Designing a minibinder against AlgQ

A phenylalanine lay near the middle of the binding site on the bacterial transcriptional regulatory protein AlgQ, on a largely helical surface with charged residues around it. The starting binder had 65 residues and laid two helices across this surface.

Target sequence: MHTLLIDDQVHSKALPDLITKLLTARQHSLILFQKLAALQQPSAPAAPVPHLLQRFRQTLVDYMALGLFEVFQALEDQPTDSPYRRARDLAQRGYARIARTTQAALAFHDRYDGDLSKVELAELSADLSQLGEQLAERIELEDRIVAAVRKSCDAIAA

Starting binder: MSKLEKKIKEIYEEQEEQAKKLAKLIIKRYGIKDPKKKEKVIKKARKNLEKIAEIMAENLIEEAQ

Here is the predicted structure of the unmutated complex.
């Protein structure tokens, strides 16, 4: 994740490695999402909502950035006759969904910028539910892209 | 301006705003202080989101046919 930055050497990594980084960042975000969602129940564990919410906001930025700066860029940088052509086509057909779900994630991040000690739990619960629906749509597309990349990797190795 | 042209303009505007926001969040998230590194992040975000906007516009044109 901290290798996302600036250096041209970052974009030279193999697409399967970039997929692994994306899925790792996604998993971190989903774990924190689930912890925050569980805190909306009366028997919630004694964990401070402001701390978990701040960590969730951070992992959400990492997840969105890895998609746009590493995975999708690497797909767009592929030659026209690349073995990853199918994965690129799937991504291109879904960019409206990627853009919409990125906007939802960034809007959530912005809404909870500032003093997290004053967060209203009912509003947080509603916002998490709405964001979760957007993340599910994004994950469905990402899983199809990942499957196409892995299928291409298998074909290359054969 | 036709309805299609207006939608295409909105796509580019929305992606440009998303690129600015994402670059700002990345700079803050990773504590980037060097002005040259900040500019590289901003430029990379604009380039990537402009390419995505171009593809979205092409898809919209295909759907209109």
């Amino acid at each position: 994740m901290h290798t996302l930055l600036i250096d041209d050497q970052v974009h030279s990594k193999a697409l399967p490695d970039l997929i692994t980084k994306l899925l790792t960042a996604r998993q971190h975000s989903l774990i924190l999402f689930q912890k925050l969602a569980a805190l909306q129940q009366p028997s919630a564990p004694a964990a401070p909502v402001p701390h978990l919410l701040q960590r969730f906001r951070q992992t959400l930025v990492d997840y969105m950035a890895l998609g746009l700066f590493e995975v999708f860029q690497a797909l767009e940088d592929q030659p026209t006759d690349s073995p990853y052509r199918r994965a690129r086509d799937l991504a291109q057909r879904g960019y409206a969904r990627i853009a919409r779900t990125t906007q939802a994630a960034l809007a959530f991040h912005d809404r909870y910028d500032g003093d997290l000690s004053k967060v209203e739990l009912a509003e947080l619960s509603a916002d998490l539910s709405q964001l979760g629906e957007q993340l599910a749509e994004r994950i469905e597309l990402e899983d199809r892209i990942v499957a196409a990349v892995r299928k291409s990797c298998d074909a290359i190795a054969a | 301006m036709s309805k299609l042209e207006k939608k295409i303009k909105e796509i580019y505007e929305e992606q440009e705003e998303q690129a600015k926001k994402l670059a700002k969040l990345i700079i803050k998230r990773y504590g980037i202080k060097d002005p040259k590194k900040k500019e590289k992040v901003i430029k990379k975000a604009r380039k990537n989101l402009e390419k995505i906007a171009e593809i979205m516009a092409e898809n919209l044109i295909e759907e209109a046919q």

All structures and outcomes here were computed, so every verdict reflects a predicted interface score and not a measured affinity. Each variant was made from the best design so far and compared with it. Substitutions always refer to the binder, and the residues they contact belong to the target.

The first variant was Y30K+I32Y. Tyr30, in the first helix, touched Met1 and Leu5 and hydrogen-bonded to Asp62; Ile32, in the loop, had no lasting contact. The calculation strongly disfavored the pair. Lys30 formed a salt bridge with Asp62 and Tyr32 found no partner, suggesting that a charge pair could not replace the ring's packing.

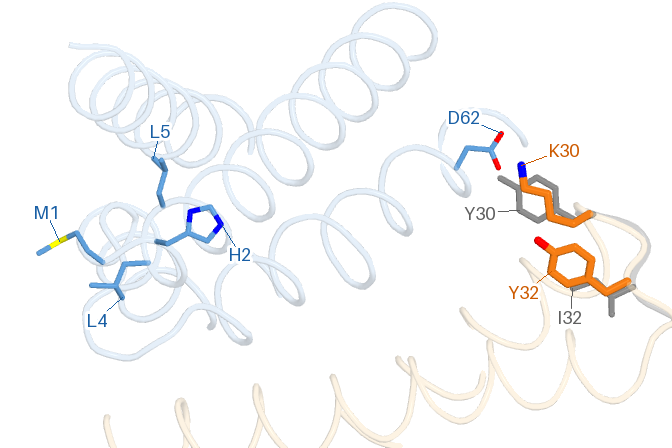
Y30K+I32Y near target Met1, Leu5 and Asp62, with old side chains gray, new ones orange and target residues blue. Only one of the repeated predictions is pictured each time, with dashes for its possible hydrogen bonds; a bond that most other predictions lack is treated as absent in the text.

K21N+L25N+K37F+M56W altered both helices. Lys21 touched Leu106 and paired with Asp110, Leu25 met Val61 and His109, Lys37 met Ile6, and Met56 covered Tyr95, Ala96 and Ala99. The variant was far inferior by the score. It could not be placed reliably, and no single substitution could be blamed.

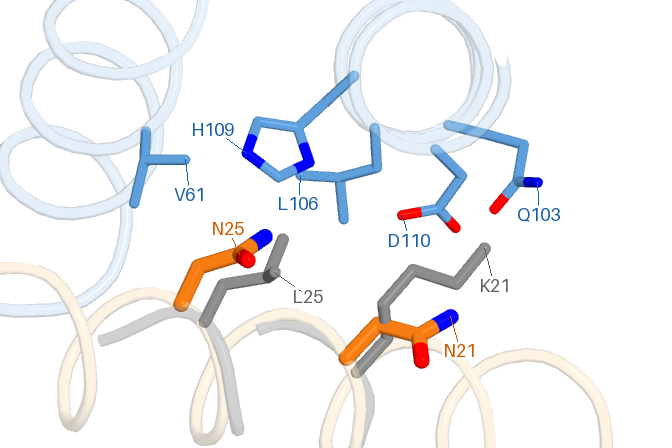
L25N and K21N, laid onto the earlier pose, near target Val61, Leu106, His109 and Asp110.

I52L+I55M changed two second-helix isoleucines that rested on Tyr95, with Ile55 also reaching Gln92. The calculation heavily disfavored it and gave no dependable binding mode. Both replacements were hydrophobic, so shape may have mattered here.

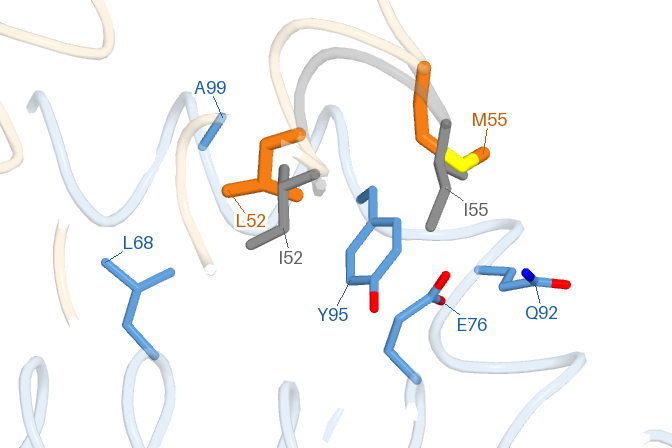
I55M and I52L near target Gln92 and Tyr95.

In L22N+K28V+K44S+M56Q, Leu22 had been nestled against Leu68, Phe69 and Leu106, Lys28 paired with Asp113, Lys44 lay on Phe69, and Met56 on the Tyr95 patch. This set was much inferior by the score, with an uncertain placement. Putting polar amides against two nonpolar patches was a plausible cause.

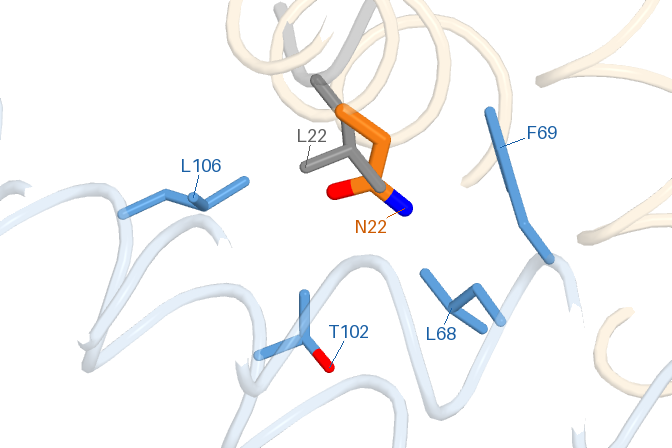
L22N, laid onto the earlier pose, near target Leu68, Phe69 and Leu106.

K21R+L25V+I32V+I52V made conservative swaps at the contacts with Asp110, Val61 and Tyr95, and in the free loop. It was strongly disfavored. Arg21 and Val25 kept most of their partners, Val32 reached Ile6, and Val52 shifted to Ala99. The binder's Gln18 lost Ala99 and Thr102, hinting that small changes together had disturbed the fit.

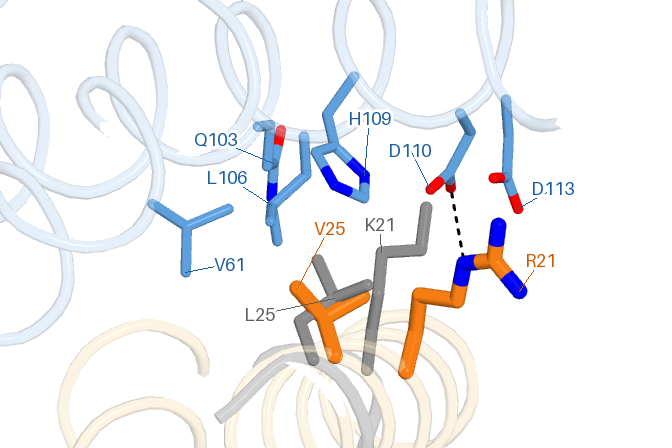
L25V and K21R near target Val61, His109 and Asp110.

K44Y stood alone, replacing a second-helix lysine that leaned on Phe69. By the score it was far inferior, and no convincing complex emerged. A rigid ring may have fitted poorly where a flexible chain had lain, despite having an aromatic neighbor.

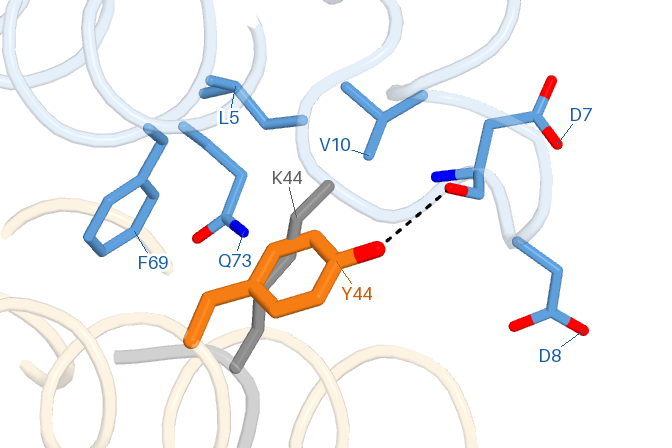
K44Y near target Leu5, Asp7 and Phe69.

Next came L22Q+R29Q+K44E+L49M. Leu22 and Lys44 flanked Phe69, Leu49 touched Leu68, and Arg29 lay along Gln58 and Val61 while pairing with Asp62. The calculation disfavored this by a wide margin and left its position unresolved. Losing both central hydrophobic packing and a salt bridge could account for that.

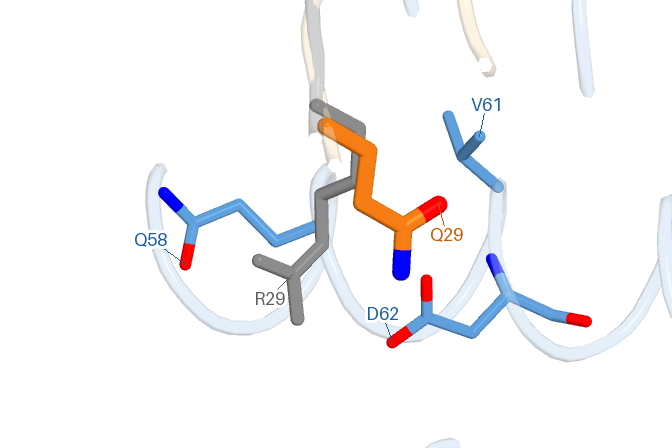
R29Q, laid onto the earlier pose, near target Gln58, Val61 and Asp62.

K21S+Y30W+V41M+A45S involved the Asp110 salt bridge, the tyrosine at Asp62, Val41 on Ile6 and Ala45 on Phe69. The score was essentially unchanged, and the variant was not kept. Trp30 still hydrogen-bonded to Asp62 and now met Ala65, and Ser45 stayed on Phe69, while Ser21 and Met41 made only glancing contacts. An aromatic donor at 30 and a small residue at 45 apparently sufficed, and the Asp110 bridge seemed dispensable.

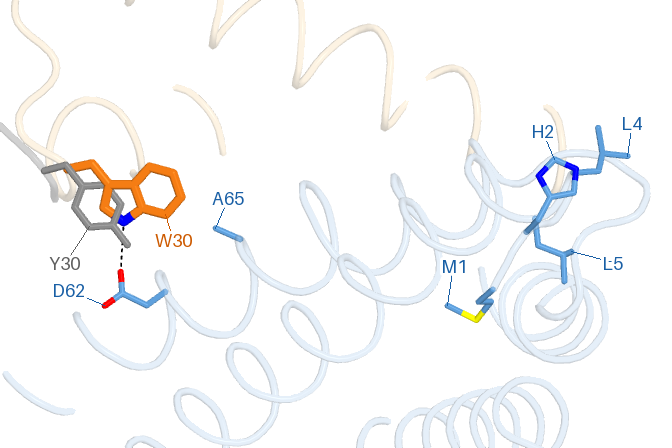
Y30W near target Met1, Asp62 and Ala65.

Y30L+V41Y revisited the tyrosine at Asp62 and the valine on Ile6. The result was inferior by the score. Leu30 touched only Met1, and Tyr41 lay on Leu5. Leucine cannot donate a side-chain hydrogen bond to Asp62, which may explain part of the decline.

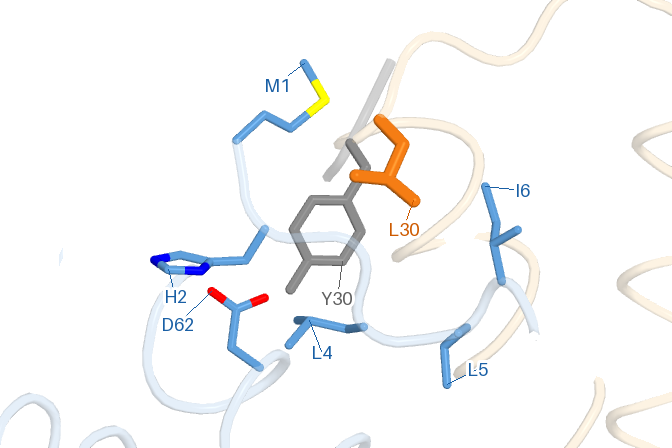
Y30L near target Met1, Leu5 and Asp62.

Q18L+I26V changed the first helix, where Gln18 touched Thr102 and hydrogen-bonded to the Ala99 backbone, and Ile26 met Ala65 and Phe69. The calculation favored the pair, which became the best design so far. Leu18 settled against Thr102 and Gln103, Val26 only brushed the target, and the binder's Leu25 gained Leu106. Nonpolar packing probably outweighed the lost hydrogen bond, although neither substitution was tested alone.

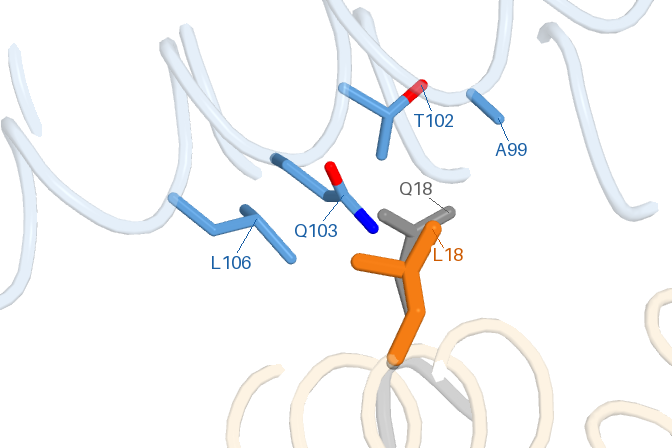
Q18L near target Ala99, Thr102 and Gln103.

L25F+A45M enlarged the leucine on Val61, Leu106 and His109 and the alanine on Phe69. It was far inferior by the score. Phe25 added Asp110, but Met45 left Phe69 and merely grazed Leu5, and the binder's Lys44, Asn48 and Leu49 lost contacts with Phe69 or Leu68. The added bulk may have pried the second helix away.

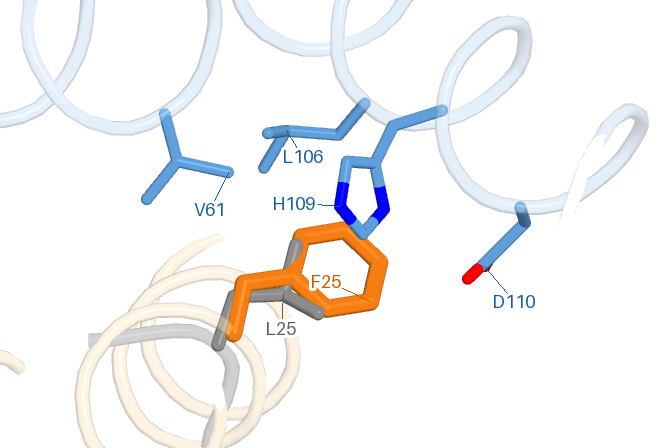
L25F near target Val61, Leu106, His109 and Asp110.

R29N+Y30K+A45E+L49Y replaced both partners of Asp62, along with the residues on Phe69 and Leu68. The calculation strongly disfavored it. Asn29 retained only Gln58, Lys30 held nothing steadily, Glu45 grazed Ala65, and Tyr49 moved to Phe69. Abandoning Asp62 and placing an acid near the hydrophobic center were both likely costs.

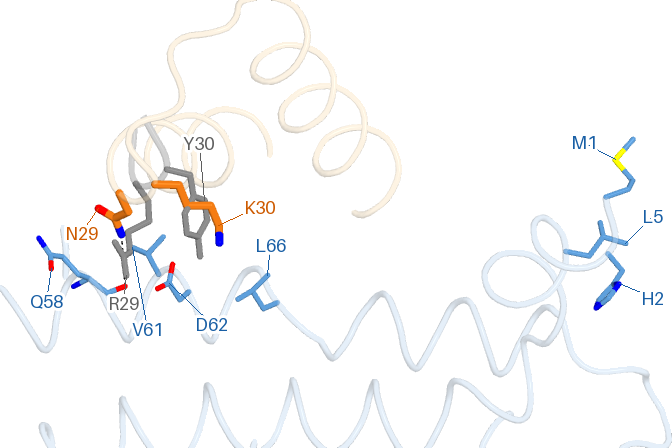
R29N and Y30K near target Gln58, Val61 and Asp62.

In L25A+R46K+I52K+E58R, Leu25 had spanned Val61, Leu106 and His109, Ile52 had touched Tyr95, and the other two had no regular partners. This variant was superior by the score and was carried forward. Ala25 kept only Val61, and positions 46 and 58 remained free. Lys52 lay along Leu68 and Tyr95 and formed a salt bridge with Glu76. Lysine's nonpolar stem and charged tip suit such a boundary, making it a plausible, though unisolated, source of the gain.

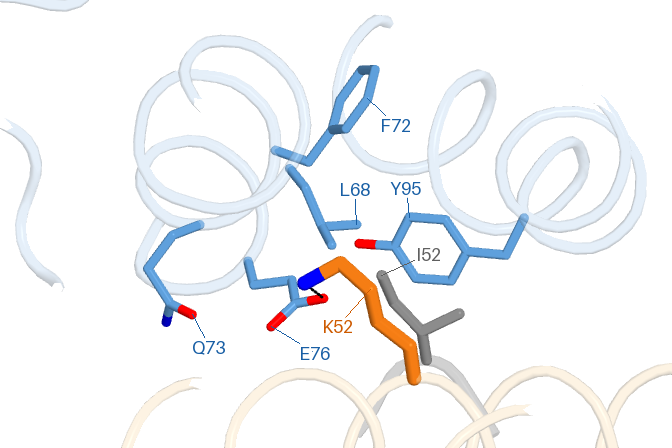
I52K near target Leu68, Glu76 and Tyr95.

L22D+V26A altered the leucine on Phe69 and Leu106 and a valine in light contact with Ile6, Val61 and Ala65. It was heavily disfavored, with no trustworthy placement. Burying a carboxylate among hydrophobic side chains is costly and was the likelier problem.

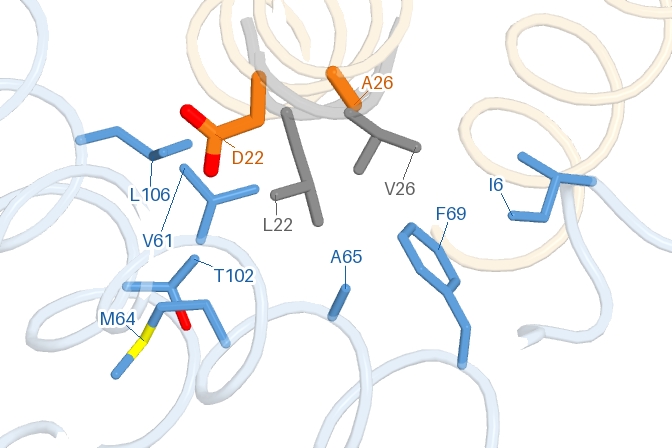
L22D and V26A, laid onto the earlier pose, near target Ala65, Phe69 and Leu106.

R29P+Y30E+I32M+A45G changed the two Asp62 partners, Ile32, which now touched Ile6, and Ala45 on Phe69. The score marked it far inferior, and its docking was uncertain. Proline and glycine tend to destabilize helices, and Glu30 would be expected to repel Asp62.

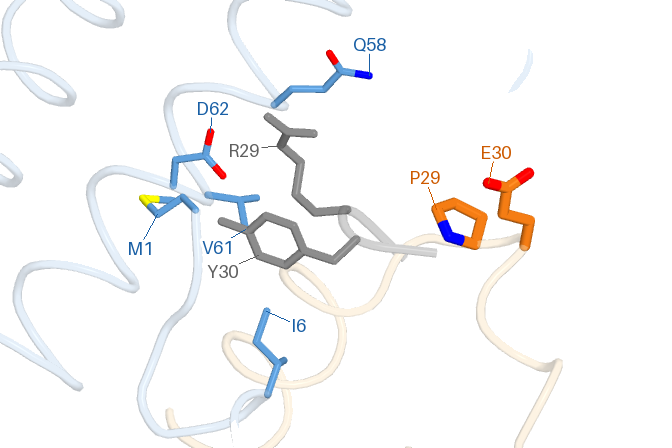
Y30E and R29P, laid onto the earlier pose, near target Gln58, Val61 and Asp62.

Q15W replaced a first-helix glutamine that only skimmed Ala99. The calculation was indifferent, so the best design so far stood. Trp15 reached Leu68, Tyr95 and Ala99, but the binder's Arg29 and Asn59 lost hydrogen bonds to the target backbone, perhaps cancelling the gain.

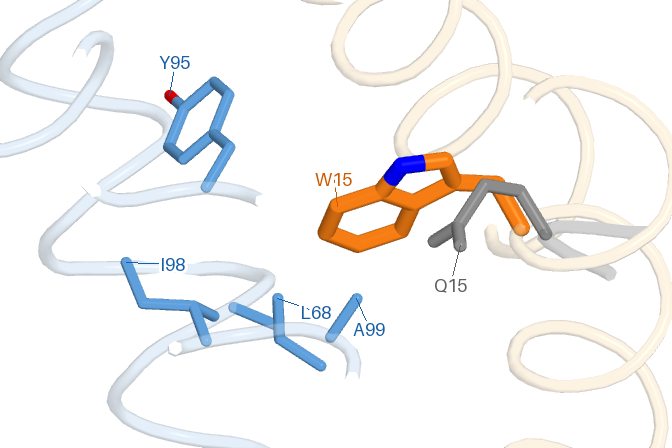
Q15W near target Leu68, Tyr95 and Ala99.

Q15M replaced the same glutamine beside Ala99. It was favored by the calculation and was adopted. Met15 packed against Ala99 with those backbone hydrogen bonds intact, although the binder's Lys40 lost a salt bridge with Asp8. A slim, flexible hydrophobe seemed to fit where tryptophan had required a trade.

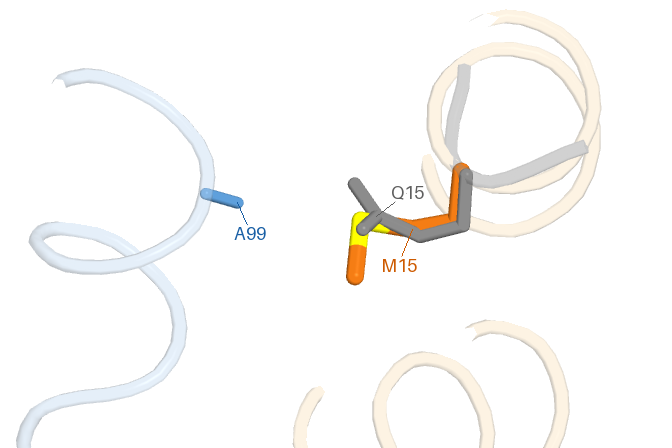
Q15M beside target Ala99.

L18Y+K28R+A45R+K52L changed Leu18 on Ala99, Thr102 and Gln103, Ala45 on Phe69, and the lysines paired with Asp113 and Glu76. It was much inferior by the score and yielded no reliable complex. Crowding at 18 or 45 and loss of the Glu76 bridge were all possible reasons.

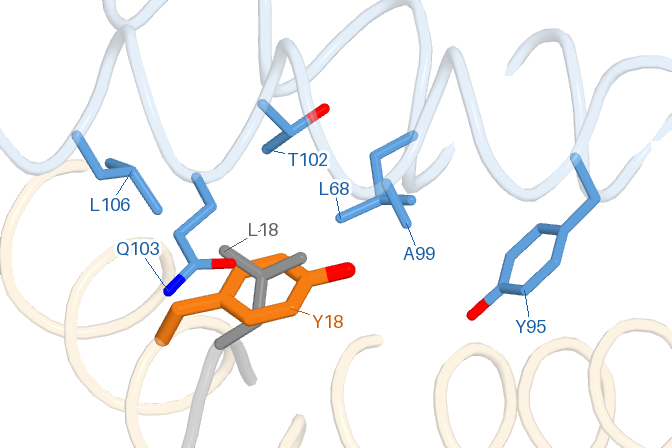
L18Y near target Ala99, Thr102 and Gln103.

L18K+L22I+V41I+K44L altered Leu18 at Thr102, Leu22 on Phe69 and Leu106, Val41, by then on Leu5, and Lys44, which brushed Leu4, Leu5, Asp7 and Phe69. The calculation strongly disfavored it. The binder took a different pose, with Lys18 disengaged, Ile22 and Ile41 on Phe69, and Leu44 against Val61, Ala65, Phe69 and Leu106. The new leucine may have competed for the hydrophobic center.

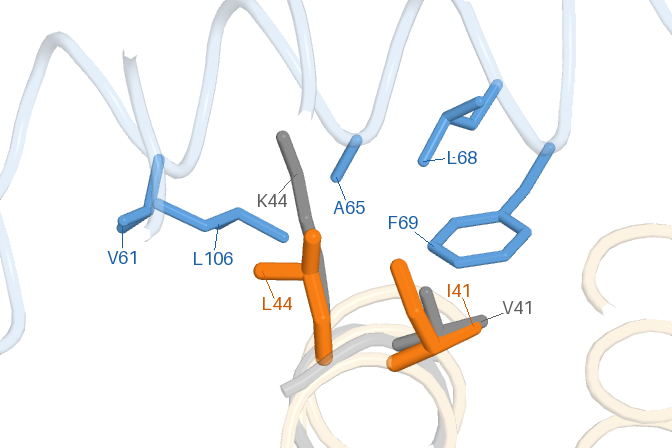
K44L and V41I near target Val61, Ala65, Phe69 and Leu106, with the old binder laid onto the new pose.

The best design overall carried Q15M+Q18L+L25A+I26V+R46K+I52K+E58R. It was far superior to the starting binder by the score, and its interface was predicted with confidence.

Final binder: MSKLEKKIKEIYEEMEELAKKLAKAVIKRYGIKDPKKKEKVIKKAKKNLEKKAEIMARNLIEEAQ

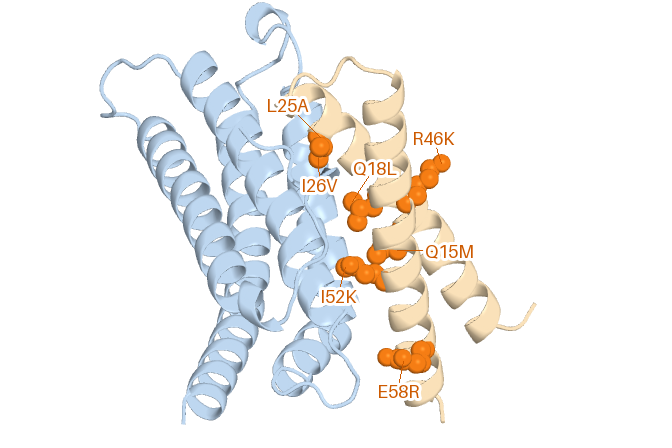
The final complex, with the target pale blue, the binder pale orange and side chains that differ from the start as orange spheres.

The predictions favored a binder that covered the target's Leu68, Phe69 and Leu106 with leucines at 22 and 49 and a small residue at 45. They favored moderately sized hydrophobes at 15 and 18 against Ala99, Thr102 and Gln103, and retained Ile55 and Met56 over Tyr95; alanine sufficed at 25. Around this center, the preferred designs met Asp62 with Arg29 and an aromatic hydrogen-bond donor at 30, Glu76 with Lys52, and Asp113 with Lys28, while the binder's Asn48 and Asn59 bonded to the target backbone.

The calculations argued against polar or charged residues at 22, bulk at 45, abandoning Asp62 and replacing Lys44. Most of these preferences were inferred from combined substitutions, and only positions 15 and 44 were tested alone.